# Designing a Minibinder Against a DUF2147 Domain

A phenylalanine in a short loop is the most distinctive residue of this site: a large aromatic ring flanked by leucines, with two adjacent glutamates a few residues further along the chain. A binder here must satisfy greasy and acidic surface side by side. The target is a DUF2147 domain-containing protein from Maritalea, and the binder is an 80-residue minibinder built from four helices. Every structure and every effect on binding described below is a model's reasonable estimate, computed and not measured.

Target sequence: MNKFAKIGGAVALMLSMSAPAMAEMLNPEGMWTPGNKESRYEISYCGKKGTDLCAKVAWIDPKFVNNDNKKLLGTYLFEEIPMRGLNKWRGTIHFQGHKVNGTVKQLGGNKLSVKACLLFLCEEVMLDRVASK

Starting binder sequence: MLSFSSLSPSERRAIAAEIDRRVDRKLRRALRRRGGDPEIAAAARDPRFRERVRELLYFFFLFFPLDSERARILRRARRQ

The distinctive phenylalanine is the target's Phe120. In the starting complex it meets the binder's Ala30 on helix 1, Ile40 and Ala43 on helix 2, and Phe49 on helix 3. Helix 3 carries most of the remaining contacts, and helix 4 approaches the target's Glu38. Each mutant below is built on the incumbent, the best design so far, and is compared with it.

## Helix 3 along the Leu118–Val125 segment

The first mutant is R34Q/F59L/F60L. In the binder, Arg34 on helix 1 only grazes the target's Phe120. Phe59 lies against Ile93 and Val100, while Phe60 covers Lys115, Ala116, Glu123, Glu124 and Val125. The combination is predicted to be deleterious, so the incumbent stays. Leu59 moves to Phe95, Gln96 and His98, but Leu60 keeps only Glu123 and adds Phe95. A smaller side chain at 60 probably covers less of the surface, though the three mutations cannot be separated.

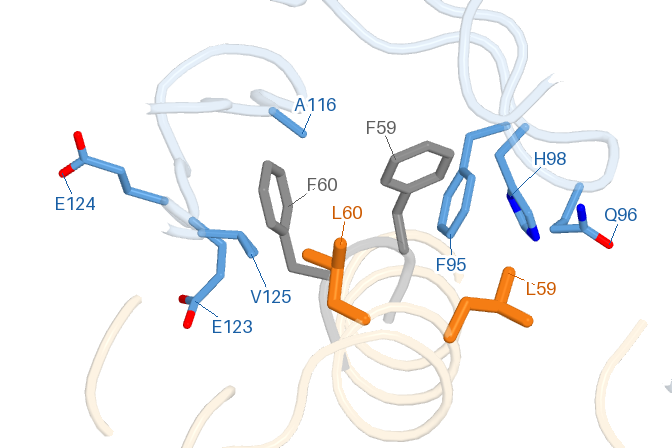
Close-up of F59L and F60L, with the old side chains gray, the new ones orange and target residues including Phe95, His98, Glu123 and Val125 blue. Throughout, dashed lines are the polar contacts of just the one model drawn; the text goes by what most predictions agree on, which may be fewer bonds.

The next mutant, F49Y/R52A, changes two helix 3 residues. Phe49 rests on the target's Leu118, Leu119, Phe120 and Leu121; Arg52 lies along Leu118. This pair is predicted to stabilize the complex and becomes the incumbent. Tyr49 keeps all four contacts and its side chain adds hydrogen bonds to the backbone of Leu118 and Leu121, while Ala52 now touches His98. The tyrosine's added polar group is a plausible source of the gain, but the pose also shifts and the share owed to R52A is unknown.

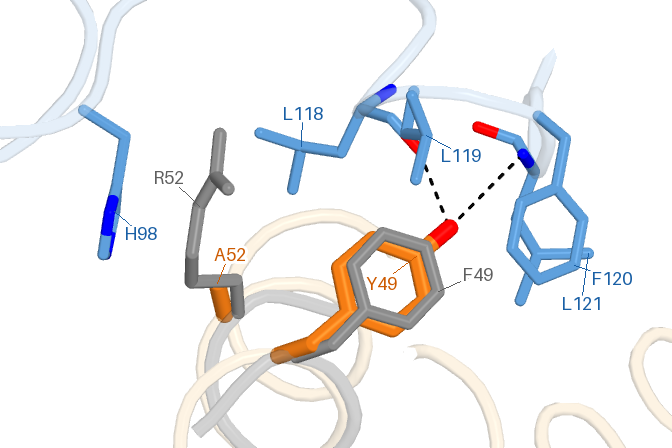
Close-up of F49Y and R52A, the old binder laid onto the new pose, with the target's His98 and Leu118 to Leu121.

Y49V/V53Y/F60Y returns to the same helix. Tyr49 has the contacts just described, Val53 sits on Leu118 and Leu121, and Phe60 covers Ala116, Glu123, Glu124 and Val125. Predicted affinity decreases, and the incumbent is kept. Val49 merely brushes Leu118 and Leu121. Tyr53 gains a hydrogen bond to Glu123, yet Tyr60 holds on to Val125 alone. The likeliest reading is that valine is too small and too apolar to replace Tyr49, with the change at 60 possibly adding to the loss.

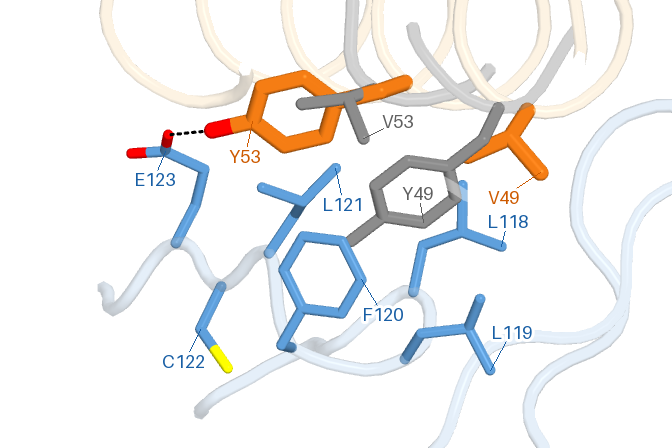
Close-up of Y49V and V53Y beside the target's Leu118 to Glu123.

## The aromatic end of helix 3 and the loop beyond it

S5T/F60S/F64Q pairs a loop residue with two aromatics. Ser5 hydrogen-bonds to the target's Asp68, Phe60 covers its usual patch from Ala116 to Val125, and Phe64 fills a space among Pro34, Tyr41, Leu77 and Val125. The mutant is predicted to be neutral, and the incumbent remains. Thr5 loses its contact, Ser60 keeps only Glu123, through a hydrogen bond and direct contact, and Gln64 offers a backbone hydrogen bond to Asn36. The pose shifts and Met1 and Leu2 form new backbone hydrogen bonds to Asn69 and Gln96, which may offset the lost aromatic contact.

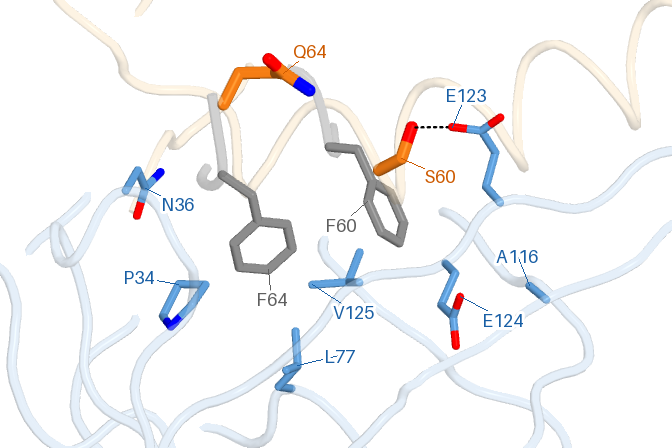
Close-up of F60S and F64Q near the target's Pro34, Asn36, Leu77, Glu123 and Val125.

S3H/P65W/D67R moves to the loops and the start of helix 4. Ser3 hydrogen-bonds to Asp68, Pro65 makes a backbone hydrogen bond to Asn36, and Asp67 only grazes Asn36. The mutant is predicted to bind better and is the new incumbent. His3 drops to a passing contact with Asn66, and Trp65 keeps the same backbone bond. Arg67 forms a salt bridge with Glu38, although it also lies near the like-charged Lys63. Placing a positive charge by an acidic residue is the most visible candidate for the gain, but it arrives with two other mutations.

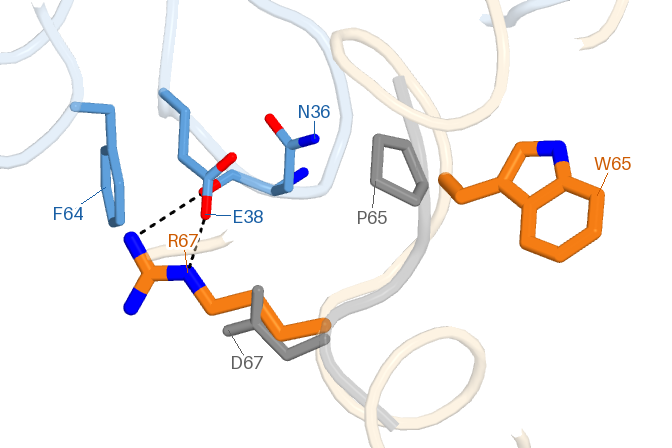
Close-up of P65W and D67R near the target's Asn36, Glu38 and Phe64.

In M1E/F63D, Met1 has no steady contact in the incumbent, whereas Phe63 touches the target's Leu72 and makes a backbone hydrogen bond to Asn36. This mutant is computed to be strongly unfavorable, and the incumbent stands. Asp63 keeps the backbone bond but loses Leu72, and Glu1 touches nothing steadily. A charged side chain is presumably a poor partner for the apolar surface around Leu72.

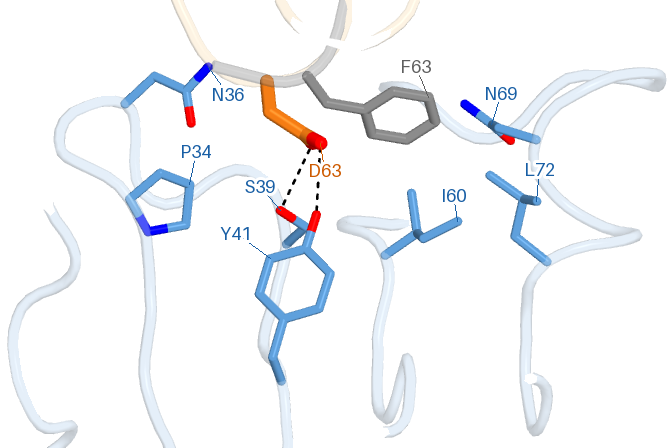
Close-up of F63D near the target's Asn36, Tyr41, Ile60 and Leu72.

L2I/F63L tests the same position with a different side chain. Leu2 has no steady contact, and Phe63 is as before. The result is predicted to be neutral, so the incumbent is unchanged. Leu63 moves its backbone hydrogen bond to Ser39 and touches Tyr41, Val57, Ile60 and Leu72; Ile2 still makes no steady contact. Leucine is smaller than phenylalanine but equally greasy, which may be why it appears to be tolerated here.

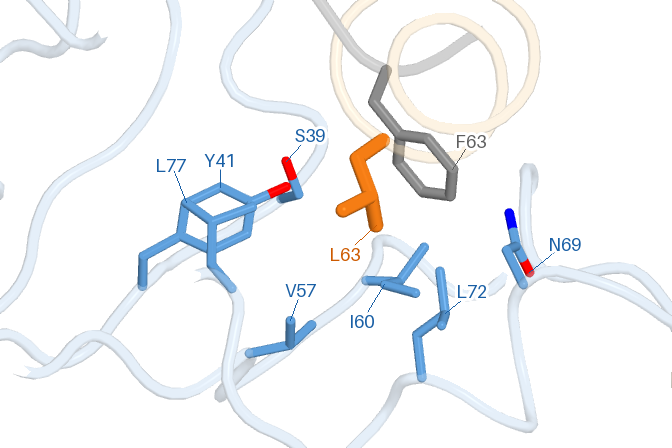
Close-up of F63L among the target's Ser39, Tyr41, Val57, Ile60 and Leu72.

F60Y/F64L alters both neighboring aromatics. Phe60 covers Ala116, Glu123, Glu124 and Val125, and Phe64 sits among Pro34, Tyr41, Leu77 and Val125. The pair is predicted to destabilize the complex severely, leaving the incumbent in place. Tyr60 keeps Glu123 and gains a hydrogen bond to the backbone of Glu124, but loses Ala116 and Val125. Leu64 retains only Pro34 and Val125. Lost apolar contact at both positions is a reasonable explanation, with no way to divide it between them.

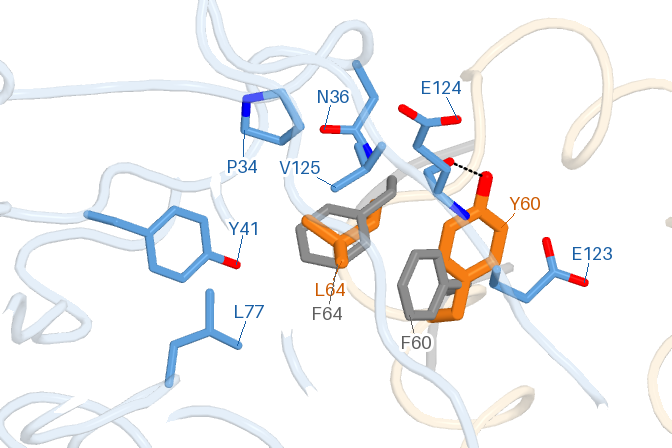
Close-up of F60Y and F64L near the target's Pro34, Tyr41, Leu77, Glu123 and Val125.

## The polar rim: Glu38 and His98

M1R/R70T reaches helix 4. Met1 is free of steady contacts, while Arg70 forms a salt bridge with the target's Glu38. The mutant is predicted to bind worse, and the incumbent stays. Neither Arg1 nor Thr70 makes a steady contact. Threonine carries no charge to pair with Glu38, which probably accounts for some of the loss; Arg1 may contribute too.

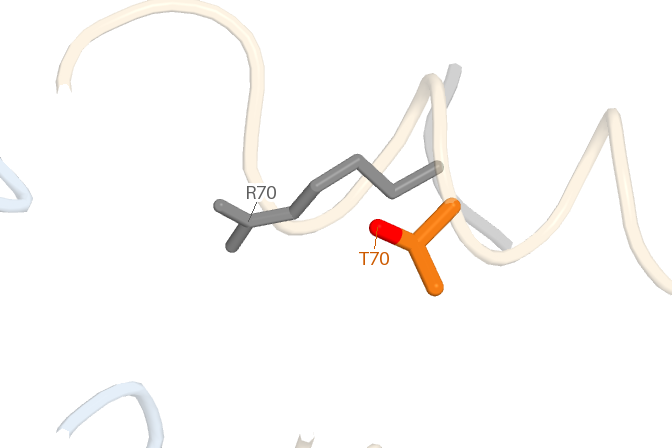
Close-up of R70T, with the old binder laid onto the new pose.

R34V/E55T shifts attention to His98. Arg34 only grazes Phe120, and Glu55 on helix 3 hydrogen-bonds to His98. Predicted affinity decreases, and the incumbent holds. Val34 has no steady contact. Thr55 touches Phe95, Gln96 and His98 but no longer hydrogen-bonds to the histidine. That lost polar partner is a possible cause, although the new contacts make the case less than clear.

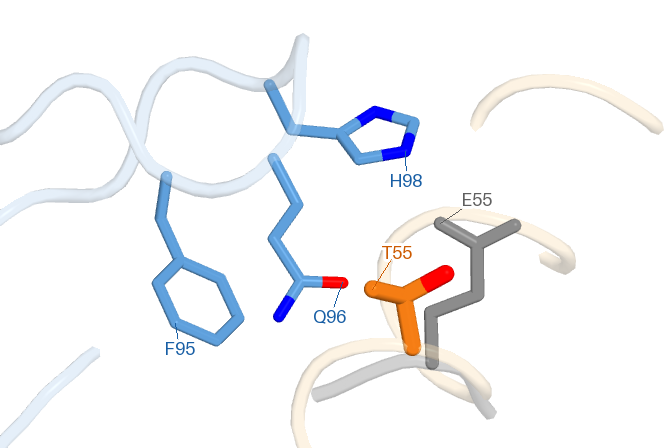
Close-up of E55T beside the target's Phe95, Gln96 and His98.

## Helix 1 and the start of the chain

K26Q/F63Y spans two regions. Lys26 on helix 1 touches Leu121 and Glu123, forms a salt bridge with Glu123, and hydrogen-bonds to the backbone of Cys122. Phe63 touches Leu72 and makes its backbone bond to Asn36. The mutant is predicted to be highly deleterious, so the incumbent remains. Gln26 keeps Leu121 and a hydrogen bond to Glu123 without the salt bridge. Tyr63 actually gains contacts, including Tyr41, Leu72, Leu77 and Phe95, and a hydrogen bond to Gln96. The lost positive charge may matter, but the contacts do not fully explain so large a drop.

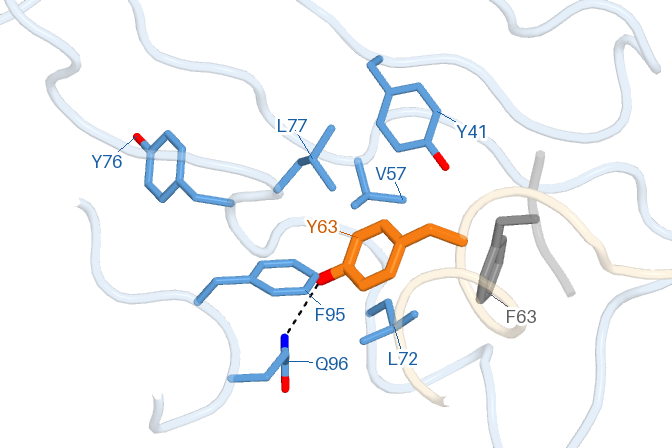
Close-up of F63Y among the target's Tyr41, Leu72, Leu77, Phe95 and Gln96.

M1F/L66K changes two residues at the margin: Met1 has no steady contact, and Leu66, in the loop before helix 4, only grazes Gly35. The mutant is computed to be neutral, and the incumbent is retained. Phe1 brushes Gln96 and Lys66 contacts nothing steadily. With so little contact before or after, a small effect is unsurprising.

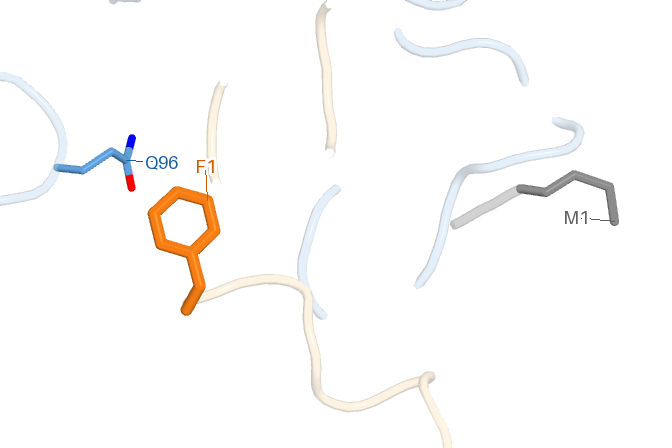
Close-up of M1F near the target's Gln96, with the old binder laid onto the new pose.

## The Asn66 loop, His98 and Asn36

H3T/E55Q/W65G touches three separate spots. His3 grazes the target's Asn66, Glu55 hydrogen-bonds to His98, and Trp65 makes a backbone hydrogen bond to Asn36. The trio is predicted to be beneficial and becomes the incumbent. Thr3 now hydrogen-bonds to Asn66 and touches Asn69. Gln55 keeps its hydrogen bond to His98 and rests against it, and Gly65 preserves the backbone bond. The small polar threonine seems to suit the asparagines, though no single mutation can be given the credit.

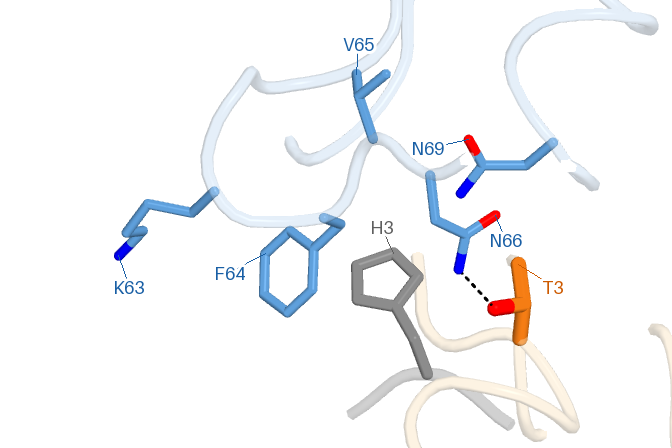
Close-up of H3T near the target's Lys63, Asn66 and Asn69.

## The aromatic patch and its charged neighbors

F60I/R67Q combines a core position with a rim position. Phe60 has its familiar contacts from Ala116 to Val125; Arg67 forms a salt bridge with Glu38 and a side-chain hydrogen bond to the backbone of Asn36. The mutant is predicted to be far worse, and the incumbent stays. Ile60 keeps only Glu123, Gln67 barely reaches Asn36, and the pose shifts. Loss of both aromatic coverage and a charge pair fits the result, in unknown proportion.

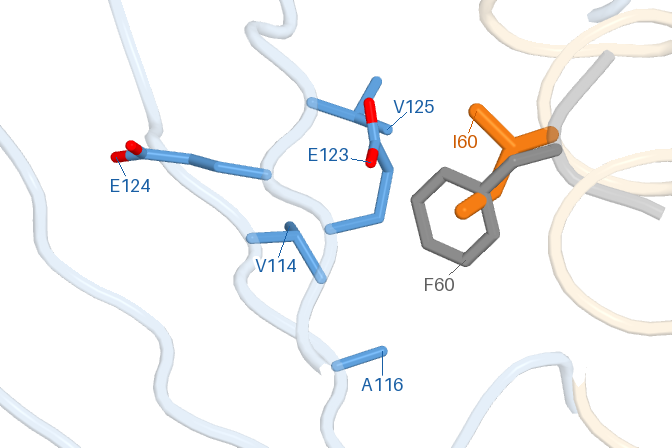
Close-up of F60I near the target's Ala116, Glu123, Glu124 and Val125.

L56I/F60Y/F63K stays on helix 3. Leu56 touches Phe95, Ala116 and Leu118, Phe60 covers its patch, and Phe63 touches Leu72 and bonds to Asn36 through its backbone. The mutant is computed to be very unfavorable, leaving the incumbent untouched. Ile56 loses only Ala116, Tyr60 keeps only Val125, and Lys63 merely grazes Asn36, Ser39 and Tyr41. A charged lysine in place of a greasy ring is a likely contributor.

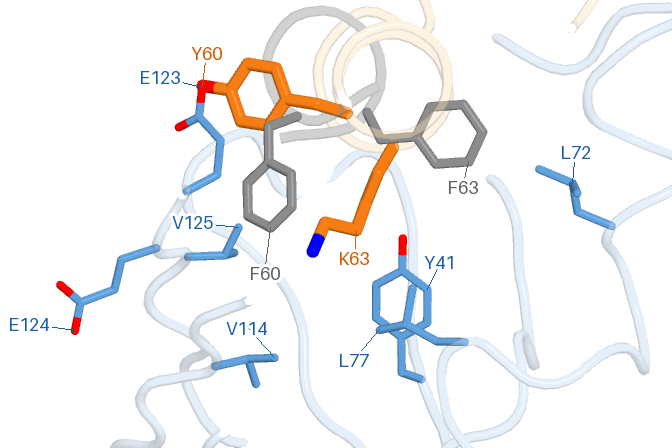
Close-up of F60Y and F63K near the target's Tyr41, Leu72, Glu123 and Val125.

K26I/F64Y again joins helix 1 to the end of helix 3. Lys26 has its salt bridge with Glu123 and its hydrogen bond to the backbone of Cys122; Phe64 sits among Pro34, Tyr41, Leu77 and Val125. The pair is predicted to destabilize the complex by a wide margin, and the incumbent holds. Ile26 only grazes Phe120 and Leu121, and Tyr64 keeps Val125 alone. Isoleucine cannot pair with the glutamate's charge, which probably explains part of the loss.

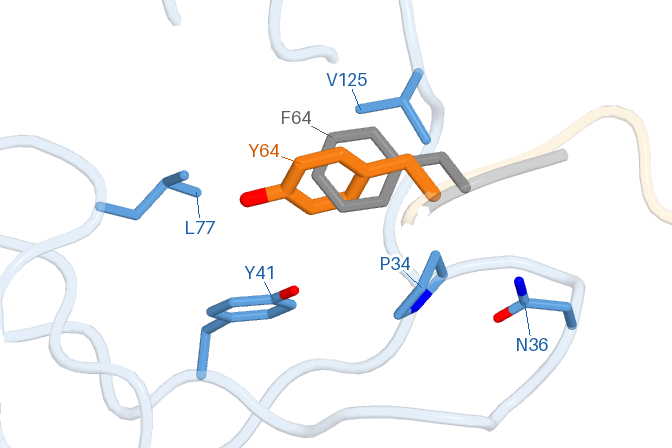
Close-up of F64Y near the target's Pro34, Tyr41, Leu77 and Val125.

## Leu72 and the Glu38 corner

L2I/R70N revisits two positions. Leu2 now rests on the target's Phe64, and Arg70 forms its salt bridge with Glu38. Predicted affinity decreases sharply, so the incumbent is kept. Ile2 turns to Leu72, and Asn70 only grazes Asn36 and Glu38. The backbone bond from Gly65 to Asn36 and the side-chain bond from Arg67 to the same residue also disappear. Losing the charge of Arg70 is a likely factor, since asparagine is neutral.

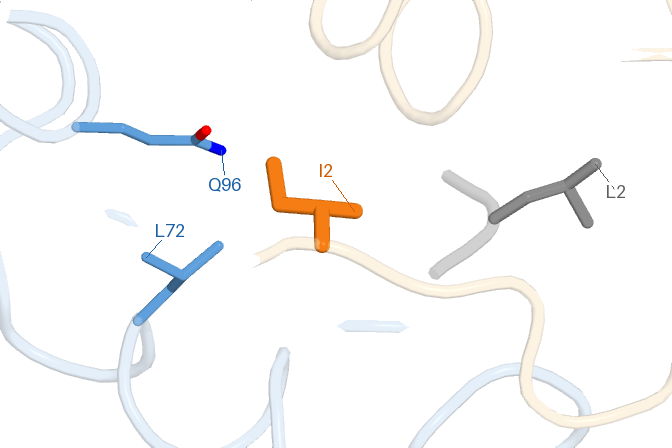
Close-up of L2I near the target's Leu72 and Gln96, with the old binder laid onto the new pose.

## The complete complex

The best design overall is the H3T/E55Q/W65G mutant. Relative to the start it carries S3T, F49Y, R52A, E55Q, P65G and D67R, and it is predicted to bind far better.

Final binder sequence: MLTFSSLSPSERRAIAAEIDRRVDRKLRRALRRRGGDPEIAAAARDPRYREAVRQLLYFFFLFFGLRSERARILRRARRQ

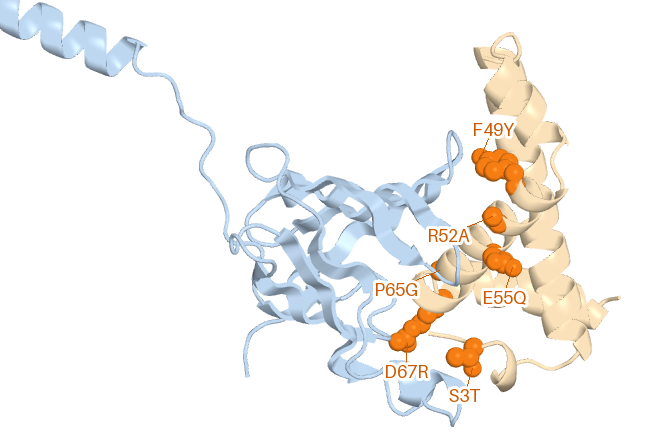
The whole final complex, target pale blue and binder pale orange, with the side chains that differ from the start shown as orange spheres.

## What this target wants from a binder

The predictions favor a helix 3 that is aromatic where it meets the target. Position 49 suits tyrosine, which covers Leu118 to Leu121 and also hydrogen-bonds to their backbone; valine there came with a loss. Position 60 favors phenylalanine: leucine, isoleucine and tyrosine all appeared in worse mutants, and serine only in a neutral one. Phenylalanine is also the safest choice at 64, where glutamine was part of that same neutral mutant, but leucine and tyrosine accompanied large losses. Position 63 seems to accept phenylalanine or leucine; aspartate, lysine and tyrosine came with large losses.

Around this greasy center, the predictions favor positive charge facing the target's acids: Lys26 toward Glu123, and Arg67 and Arg70 toward Glu38. Every neutral replacement tried at these positions belonged to a worse mutant. Position 55 favors a side chain that can hydrogen-bond to His98, as glutamate and glutamine do. At 65, proline, tryptophan and glycine all make the same backbone bond to Asn36, so the side chain seems to matter less.

What to avoid, then, is charge against the Leu72 surface, shrinking the aromatics at 49 and 60, and neutralizing the basic residues at the rim. Since nearly all these mutations were tested in combination, each preference is a well-supported guess at best, and single mutations would be the way to sharpen it.